# Mutations in a nanobody against a Caldicellulosiruptor excisionase-family protein

The target is an excisionase-family DNA binding domain protein from Caldicellulosiruptor.

Target sequence: MENKKAYTVQEAAKLLSLGKTTIYELIWQNKLKHIKIGRKIIIPETAIQEFIVANTKTNKEWKEEEWNVSIKK

Starting nanobody, numbered sequentially along the chain: DVQLVESGGGLVQPGGSLRLSCAASESTISDQIMAWYRQGPGEQRELVAVIDSDDDPSYADSVKGRFTISRDNAKNMVYLLMSNLRPEDTAVYYCNRFLGGPWGQGTQVTVSS

Co-folded model of the target and the binder:
């Protein structure tokens, strides 16, 4: 088992079960942190963990109003 | 955890070439984003080149066009081919996973007329 510290966009998409386009949209919206080296985008493991934490909710945390705002884009 | 050993450094004249090697053991590096860094006398360590798991490289502006990063996954190796070397390239060169763990001893490159 390898402990990866950094991911390409394609790898992050697979890890999060999202499309590559969605990963780019999250980056453009400042919802997923990244490192840019020239044209290359690298997504640190810490950025993935922070994204997961920020978007992980329990039943007690969900409200219809908050959820509807997130879905509308 | 992965163990990384740098080699291939030495004394070279300006305009010369060297190939640095990074041998990985304990773990494979084929799925890792790998990088070369350097640290000159009295300076902070800086990123020189990175190669992702798809073998797509990227370079610091100061070395672009002169340095080439590559890997050989069968041998679990990463390389840095340095061409047209300048005195300002004098540094200890380190190999590591990008954002990775402990630093090795590095390999000294000295460019002097």

All structures and changes in binding described here are computed predictions, not measurements.

## Trial 1: V50Y and S53Y

Introducing V50Y and S53Y into CDR2 of the starting nanobody, the first template, reduces predicted binding. Both mutations replace a small side chain with a bulky aromatic one. Neither design can be placed reliably on the target, so contacts cannot explain the difference, and the mutations are dropped.

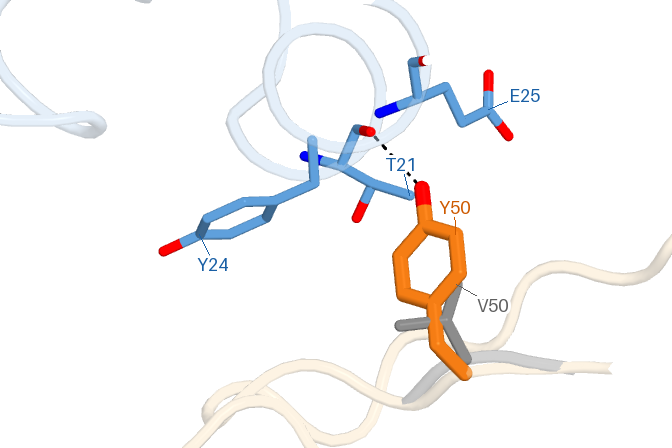
V50Y near target T21, Y24 and E25, with the template laid onto the new pose, the old side chain in gray, the new one in orange and target residues in blue. Throughout, dashed lines are the polar contacts of just the one model drawn; the text follows the consensus of the predictions, so the two can differ.

## Trial 2: I33G, D52L and P57Y

The combination of I33G in CDR1 with D52L and P57Y in CDR2 is expected to reduce affinity. It removes a branched hydrophobic side chain, a negative charge and a rigid proline at once. The binding mode is uncertain before and after, so no mutation can be singled out. The starting design remains the template.

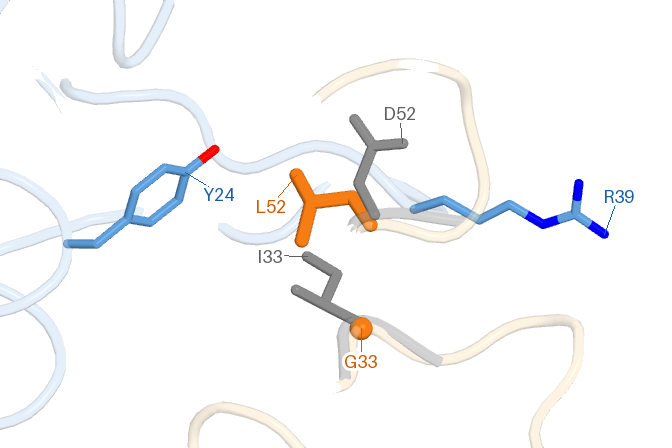
I33G and D52L near target Y24 and R39, with the template laid onto the new pose.

## Trial 3: T28S, S30K and Q32E

Predicted binding is essentially unchanged by the CDR1 mutations T28S, S30K and Q32E. The template has no reliable contacts for comparison. In the variant, S28 and K30 form no persistent contact and E32 only grazes target K4, which suggests that the new charges contribute little. The mutations are not kept.

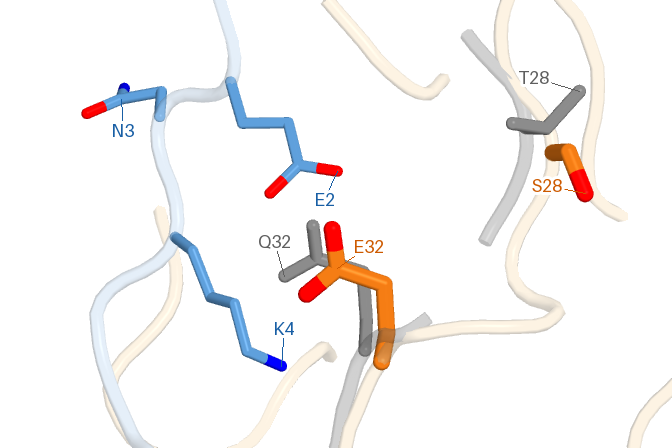
Q32E and T28S with target E2, N3 and K4.

## Trial 4: I33M, D52W and G100Q

With I33M, D52W and G100Q, one mutation in each CDR, predicted binding is reduced. A branched side chain becomes a flexible one, a small acid becomes a large aromatic, and a glycine gains a side chain. Neither design has a well-defined position on the target, leaving the cause unresolved. The template stands.

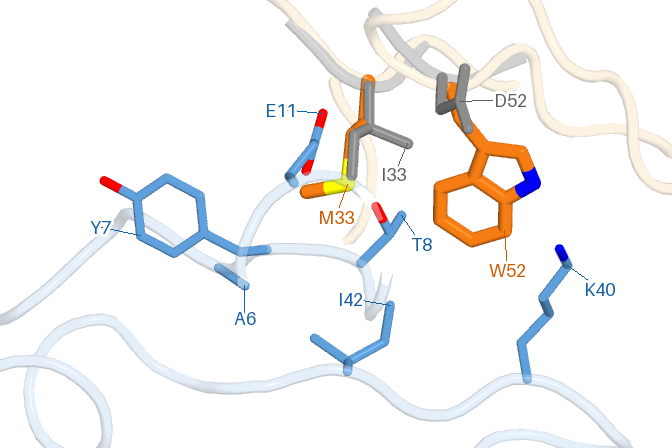
I33M and D52W near target A6, Y7, T8, E11, K40 and I42, with the template laid onto the new pose.

## Trial 5: T28K

T28K makes no appreciable difference to predicted binding. It adds a positive charge to CDR1, but the placement of the nanobody remains uncertain and there are no contacts to interpret. The template keeps its threonine.

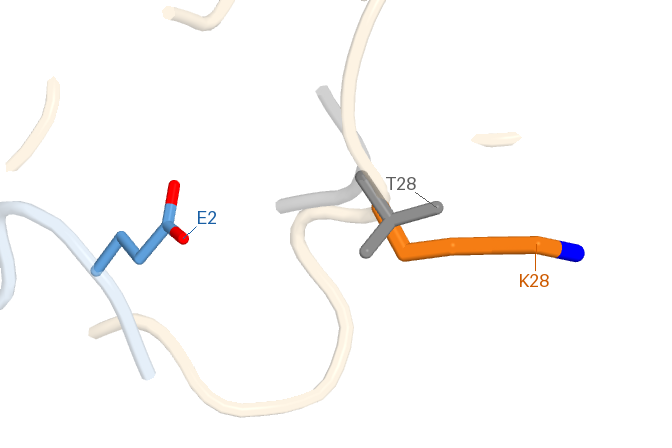
T28K with target E2.

## Trial 6: P57W and R97N

Together, P57W in CDR2 and R97N in CDR3 improve predicted binding, and the variant becomes the template. The nanobody now adopts a defined position, although W57 only brushes target K40 and N97 only brushes target K5. Unmutated residues make firmer contacts: binder I33 packs against target A6, Y7, T8 and I42, and binder S58 hydrogen-bonds to the backbone of target I37.

Removing an arginine may ease repulsion from target K4 and K5, and replacing a proline may let CDR2 adjust. The trial does not separate these possibilities.

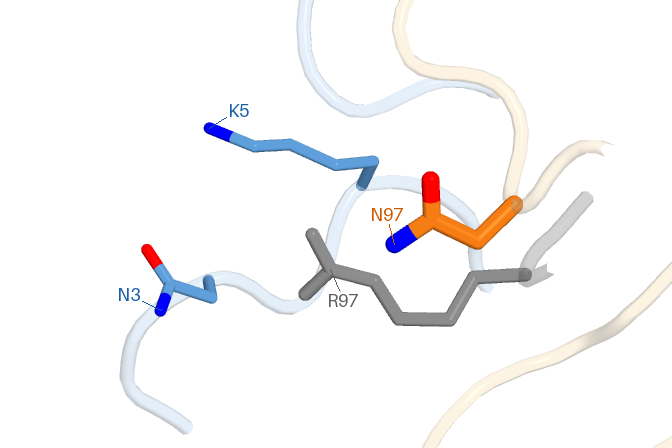
R97N with target N3 and K5.

## Trial 7: L99R

The single CDR3 mutation L99R greatly reduces predicted binding and is not kept. In the template, L99 rests against target K5, whereas the variant has no reliable binding mode. Leucine can pack along the hydrocarbon part of a lysine, and in this template a positive charge in its place may be hard to accommodate.

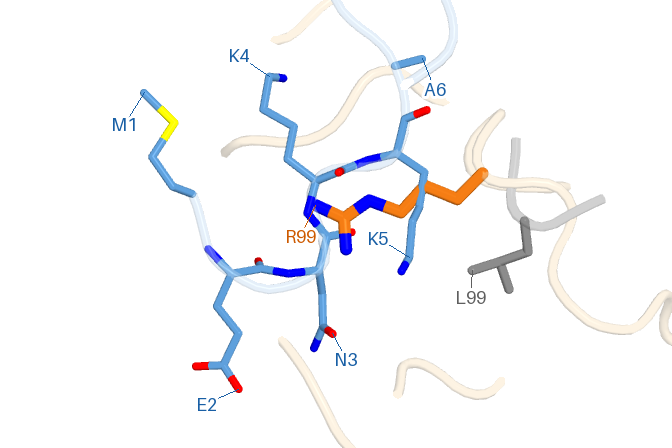
L99R near target residues M1 to A6, with the variant laid onto the template's pose.

## Trial 8: I33V, S58Y and N97H

A large loss of affinity is expected from I33V, S58Y and N97H, so the template is retained. The variant can no longer be placed with confidence. Valine shortens the side chain that covers target A6, Y7, T8 and I42, while tyrosine may be too large for the space S58 occupies beside target I37 and K40. N97 has only a marginal contact with target K5 to lose, but any of the mutations could contribute.

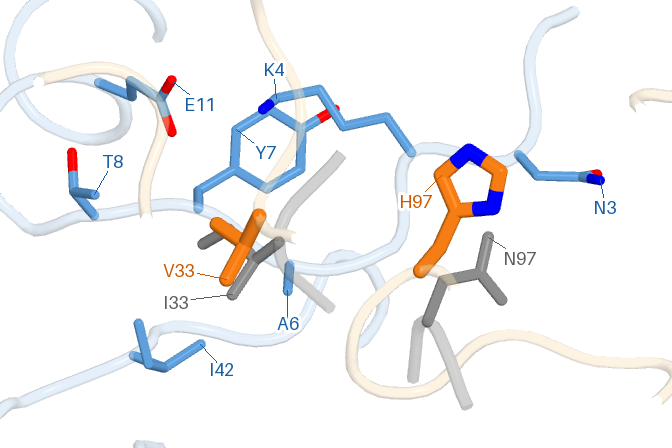
I33V and N97H with target N3, K4, A6, Y7, T8, E11 and I42.

## Trial 9: D31F

D31F in CDR1 leaves predicted binding about the same and is not adopted. The backbone hydrogen bond from binder residue 31 to target K4 persists, and the new ring adds packing against target E2 and K4. These charged loop residues probably offer an aromatic ring little burial, so the added contact brings no evident benefit.

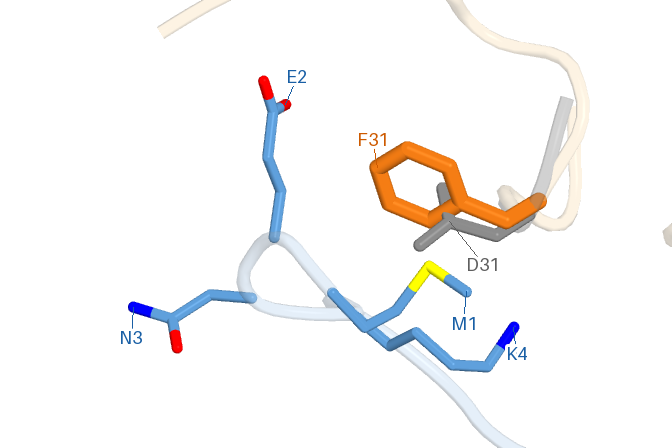
D31F with target M1, E2, N3 and K4.

## Trial 10: D31G, Y59H and L99R

Predicted binding is greatly improved by D31G, Y59H and L99R, and all three enter the template. The contacts do not explain the gain. G31 keeps the backbone hydrogen bond to target K4, and H59 skims target I37 and G38 as the tyrosine does. R99 touches target K5 more lightly than leucine, and binder S58 loses its packing against target I37.

L99R alone is strongly unfavorable in trial 7, so its effect appears to depend on the accompanying mutations, or to be outweighed by them. Glycine might give CDR1 useful freedom, but its contribution is not isolated.

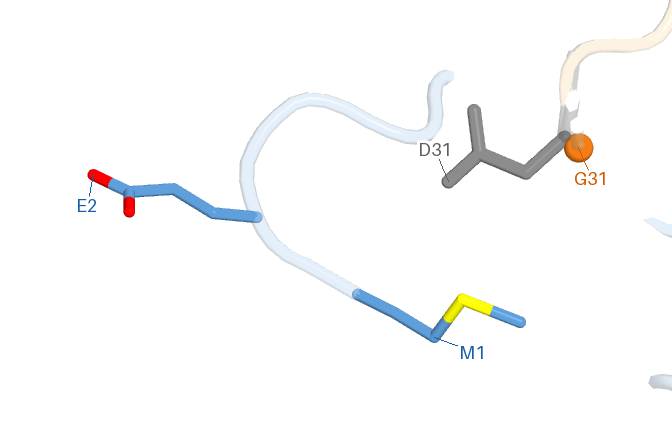
D31G with target M1 and E2.

## Trial 11: S53R and S58R

The CDR2 mutations S53R and S58R are expected to reduce affinity sharply and are discarded. In the template, S53 lies just within reach of target E11, while S58 hydrogen-bonds to the backbone of target I37 and sits against K40. The variant has no dependable placement. An arginine at position 58 probably cannot reproduce the short serine hydrogen bond, and it would bring positive charge toward target R39 and K40, although S53R may share responsibility.

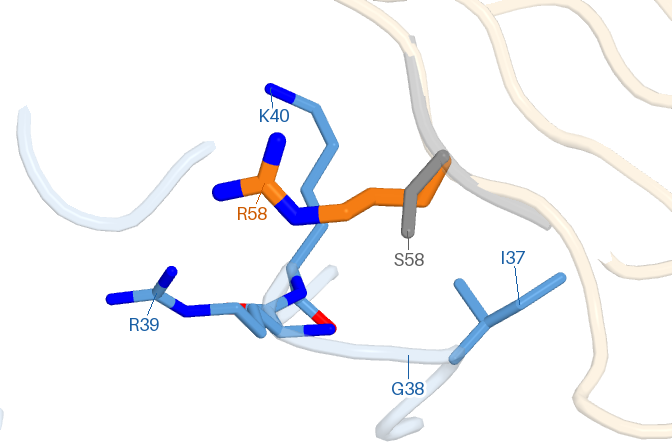
S58R near target I37, G38, R39 and K40, with the variant laid onto the template's pose.

## Trial 12: I33A and F98H

Pairing I33A with F98H strongly reduces predicted binding, and the template stays as it is. Binder I33 covers target A6, Y7 and I42, and binder F98 in CDR3 lies against target K5, A6, I35 and I42. With a much smaller alanine and a more polar histidine, the defined binding mode disappears. Both original residues converge on target A6 and I42, suggesting that the pair forms the hydrophobic center of the interface.

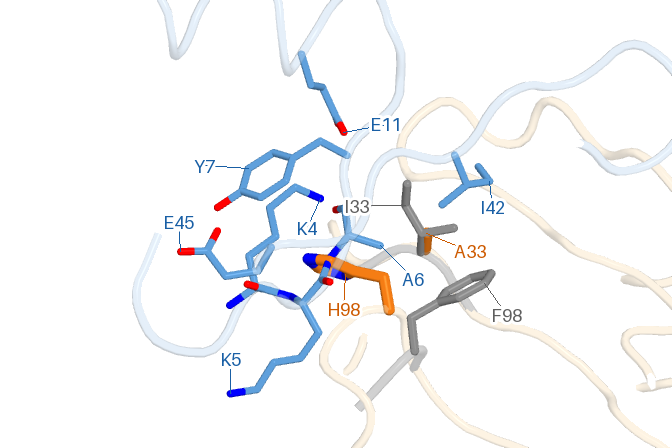
I33A and F98H near target K4 to Y7, E11, I42 and E45, with the variant laid onto the template's pose.

## Trial 13: T28Q

Predicted binding is effectively unchanged with T28Q, which is not carried forward. Neither threonine nor glutamine makes a lasting contact with the target. This agrees with the neutral outcomes of the variants carrying serine or lysine here, and suggests that this CDR1 position lies outside the interface.

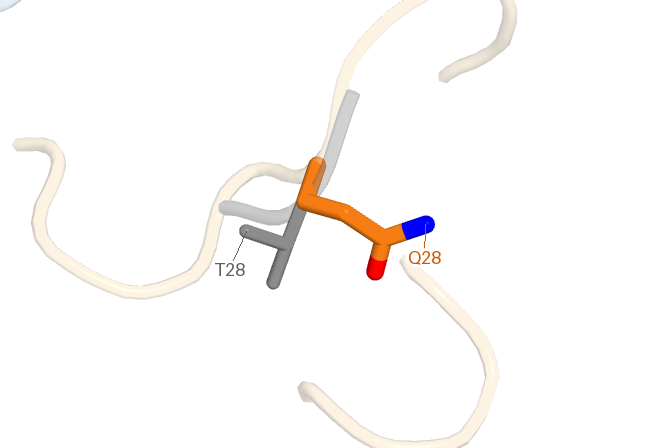
T28Q, with no target residue close enough to be drawn.

## Trial 14: I33M and S58N

Combining I33M with S58N greatly reduces predicted binding, and neither is kept. M33 reaches target T8 as well as A6, Y7 and I42, and binder V50 gains packing against target K40. N58 still lies against K40 but lacks the hydrogen bond that serine makes to the backbone of target I37.

That missing bond is a plausible cause, though flexible methionine may also fit less well than branched isoleucine. In either case, the additional contacts do not compensate.

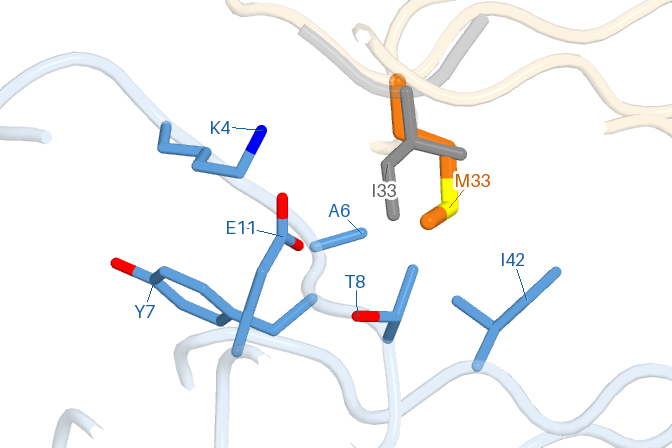
I33M with target K4, A6, Y7, T8, E11 and I42.

## Trial 15: D56S and R99Q

Affinity is expected to fall with D56S in CDR2 and R99Q in CDR3, so the template is retained. The salt bridge from binder D56 to target K40 gives way to a serine hydrogen bond. Binder D52 also loses its packing against target T8 and K40 and comes close to the like-charged target E11. Q99 packs against target K5, and binder D1 gains a salt bridge to that lysine, but these gains seem insufficient to offset the disruption around K40.

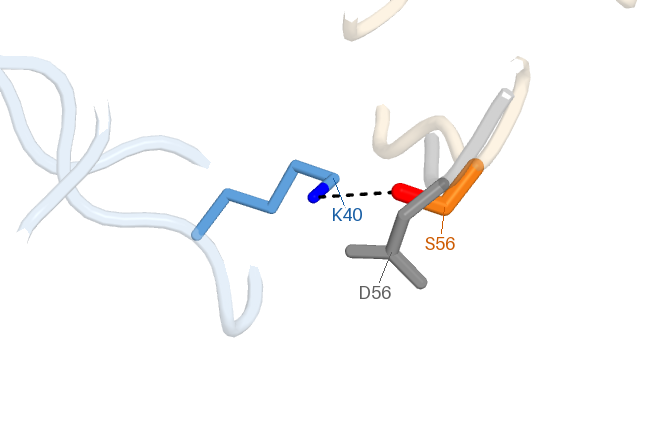
D56S with target K40.

## Trial 16: Q32E, N97R and R99G

The mutations Q32E, N97R and R99G cause a large reduction in predicted binding and are dropped. In the template, Q32 hydrogen-bonds to the backbone of target N3, N97 lightly contacts target N3 and K5, and R99 grazes K5. The variant cannot be positioned reliably.

Q32E is part of a neutral combination in trial 3, whereas N97R reverses a mutation adopted in trial 6. Returning a long, positive side chain to the vicinity of target K5 is therefore a reasonable suspect, although it is not tested alone.

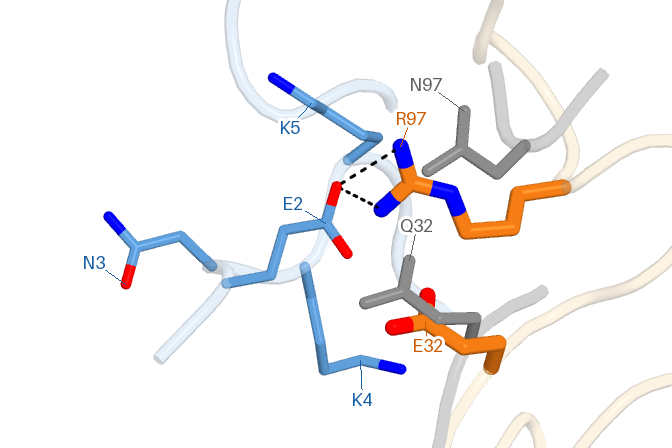
Q32E and N97R with target E2, N3, K4 and K5.

## Trial 17: S27M

S27M in CDR1 is expected to enhance affinity and joins the template. Neither serine nor methionine holds a consistent contact with the target, so the contacts do not account for the improvement. An indirect effect on the shape of the loop is possible.

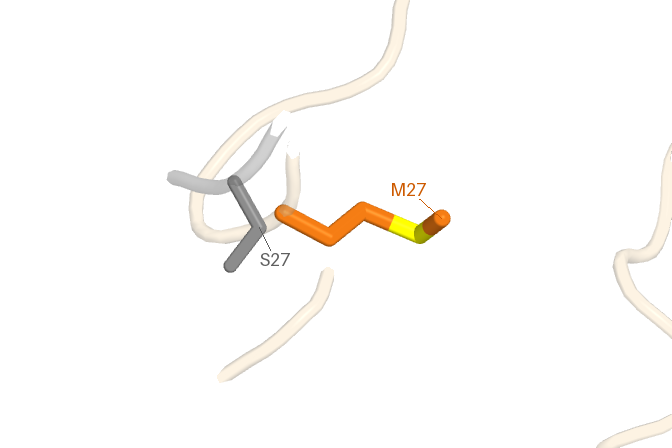
S27M, with no target residue close enough to be drawn.

## Final design: S27M, D31G, P57W, Y59H, R97N and L99R

The best design is the product of trial 17 and carries the mutations from trials 6, 10 and 17. Its predicted binding is greatly improved over the starting nanobody, and its interface is modelled with moderate confidence.

Final sequence: DVQLVESGGGLVQPGGSLRLSCAASEMTISGQIMAWYRQGPGEQRELVAVIDSDDDWSHADSVKGRFTISRDNAKNMVYLLMSNLRPEDTAVYYCNNFRGGPWGQGTQVTVSS

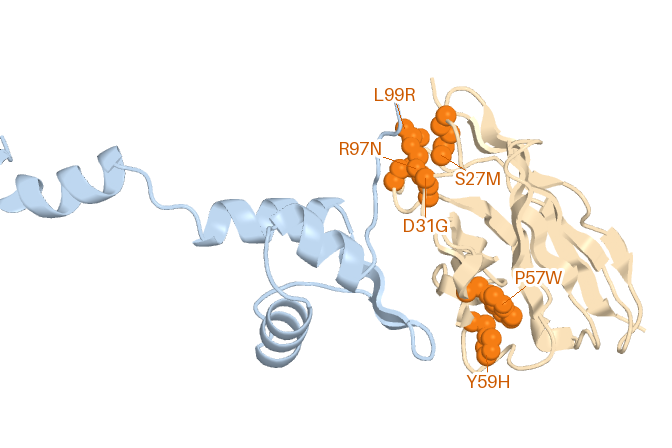
The whole final complex, with the target in pale blue, the binder in pale orange and the side chains that differ from the start as orange spheres.

## What the predictions favor against this target

The predictions favor hydrophobic coverage of the target surface formed by A6, Y7 and the strand residues I35, I37 and I42. In the binder, branched I33 and aromatic F98 meet over target A6 and I42. Binder V50 covers target I37 and I42, and framework L47 adds packing against I37.

Beside this patch, the favored binder offers acidic side chains to target K40, which forms salt bridges with both D52 and D56. A small hydroxyl side chain at binder position 58 reaches the backbone of target I37. Near the target's N terminus, binder Q32 hydrogen-bonds to the backbone of N3, and the backbone of binder G31 bonds to K4. Most of these side chains are present from the start, so the adopted mutations may act mainly by helping them settle into place.

The predictions argue against replacing binder I33, S58 or F98, removing the acids at 52 and 56, or restoring arginine in place of the small, neutral N97, although each is tested only alongside other mutations. Changes at position 28 and an aromatic ring at position 31 offer no predicted gain. Arginine at position 99, next to target K5, calls for caution: it is disfavored as a single mutation and accepted in the company of G31 and H59.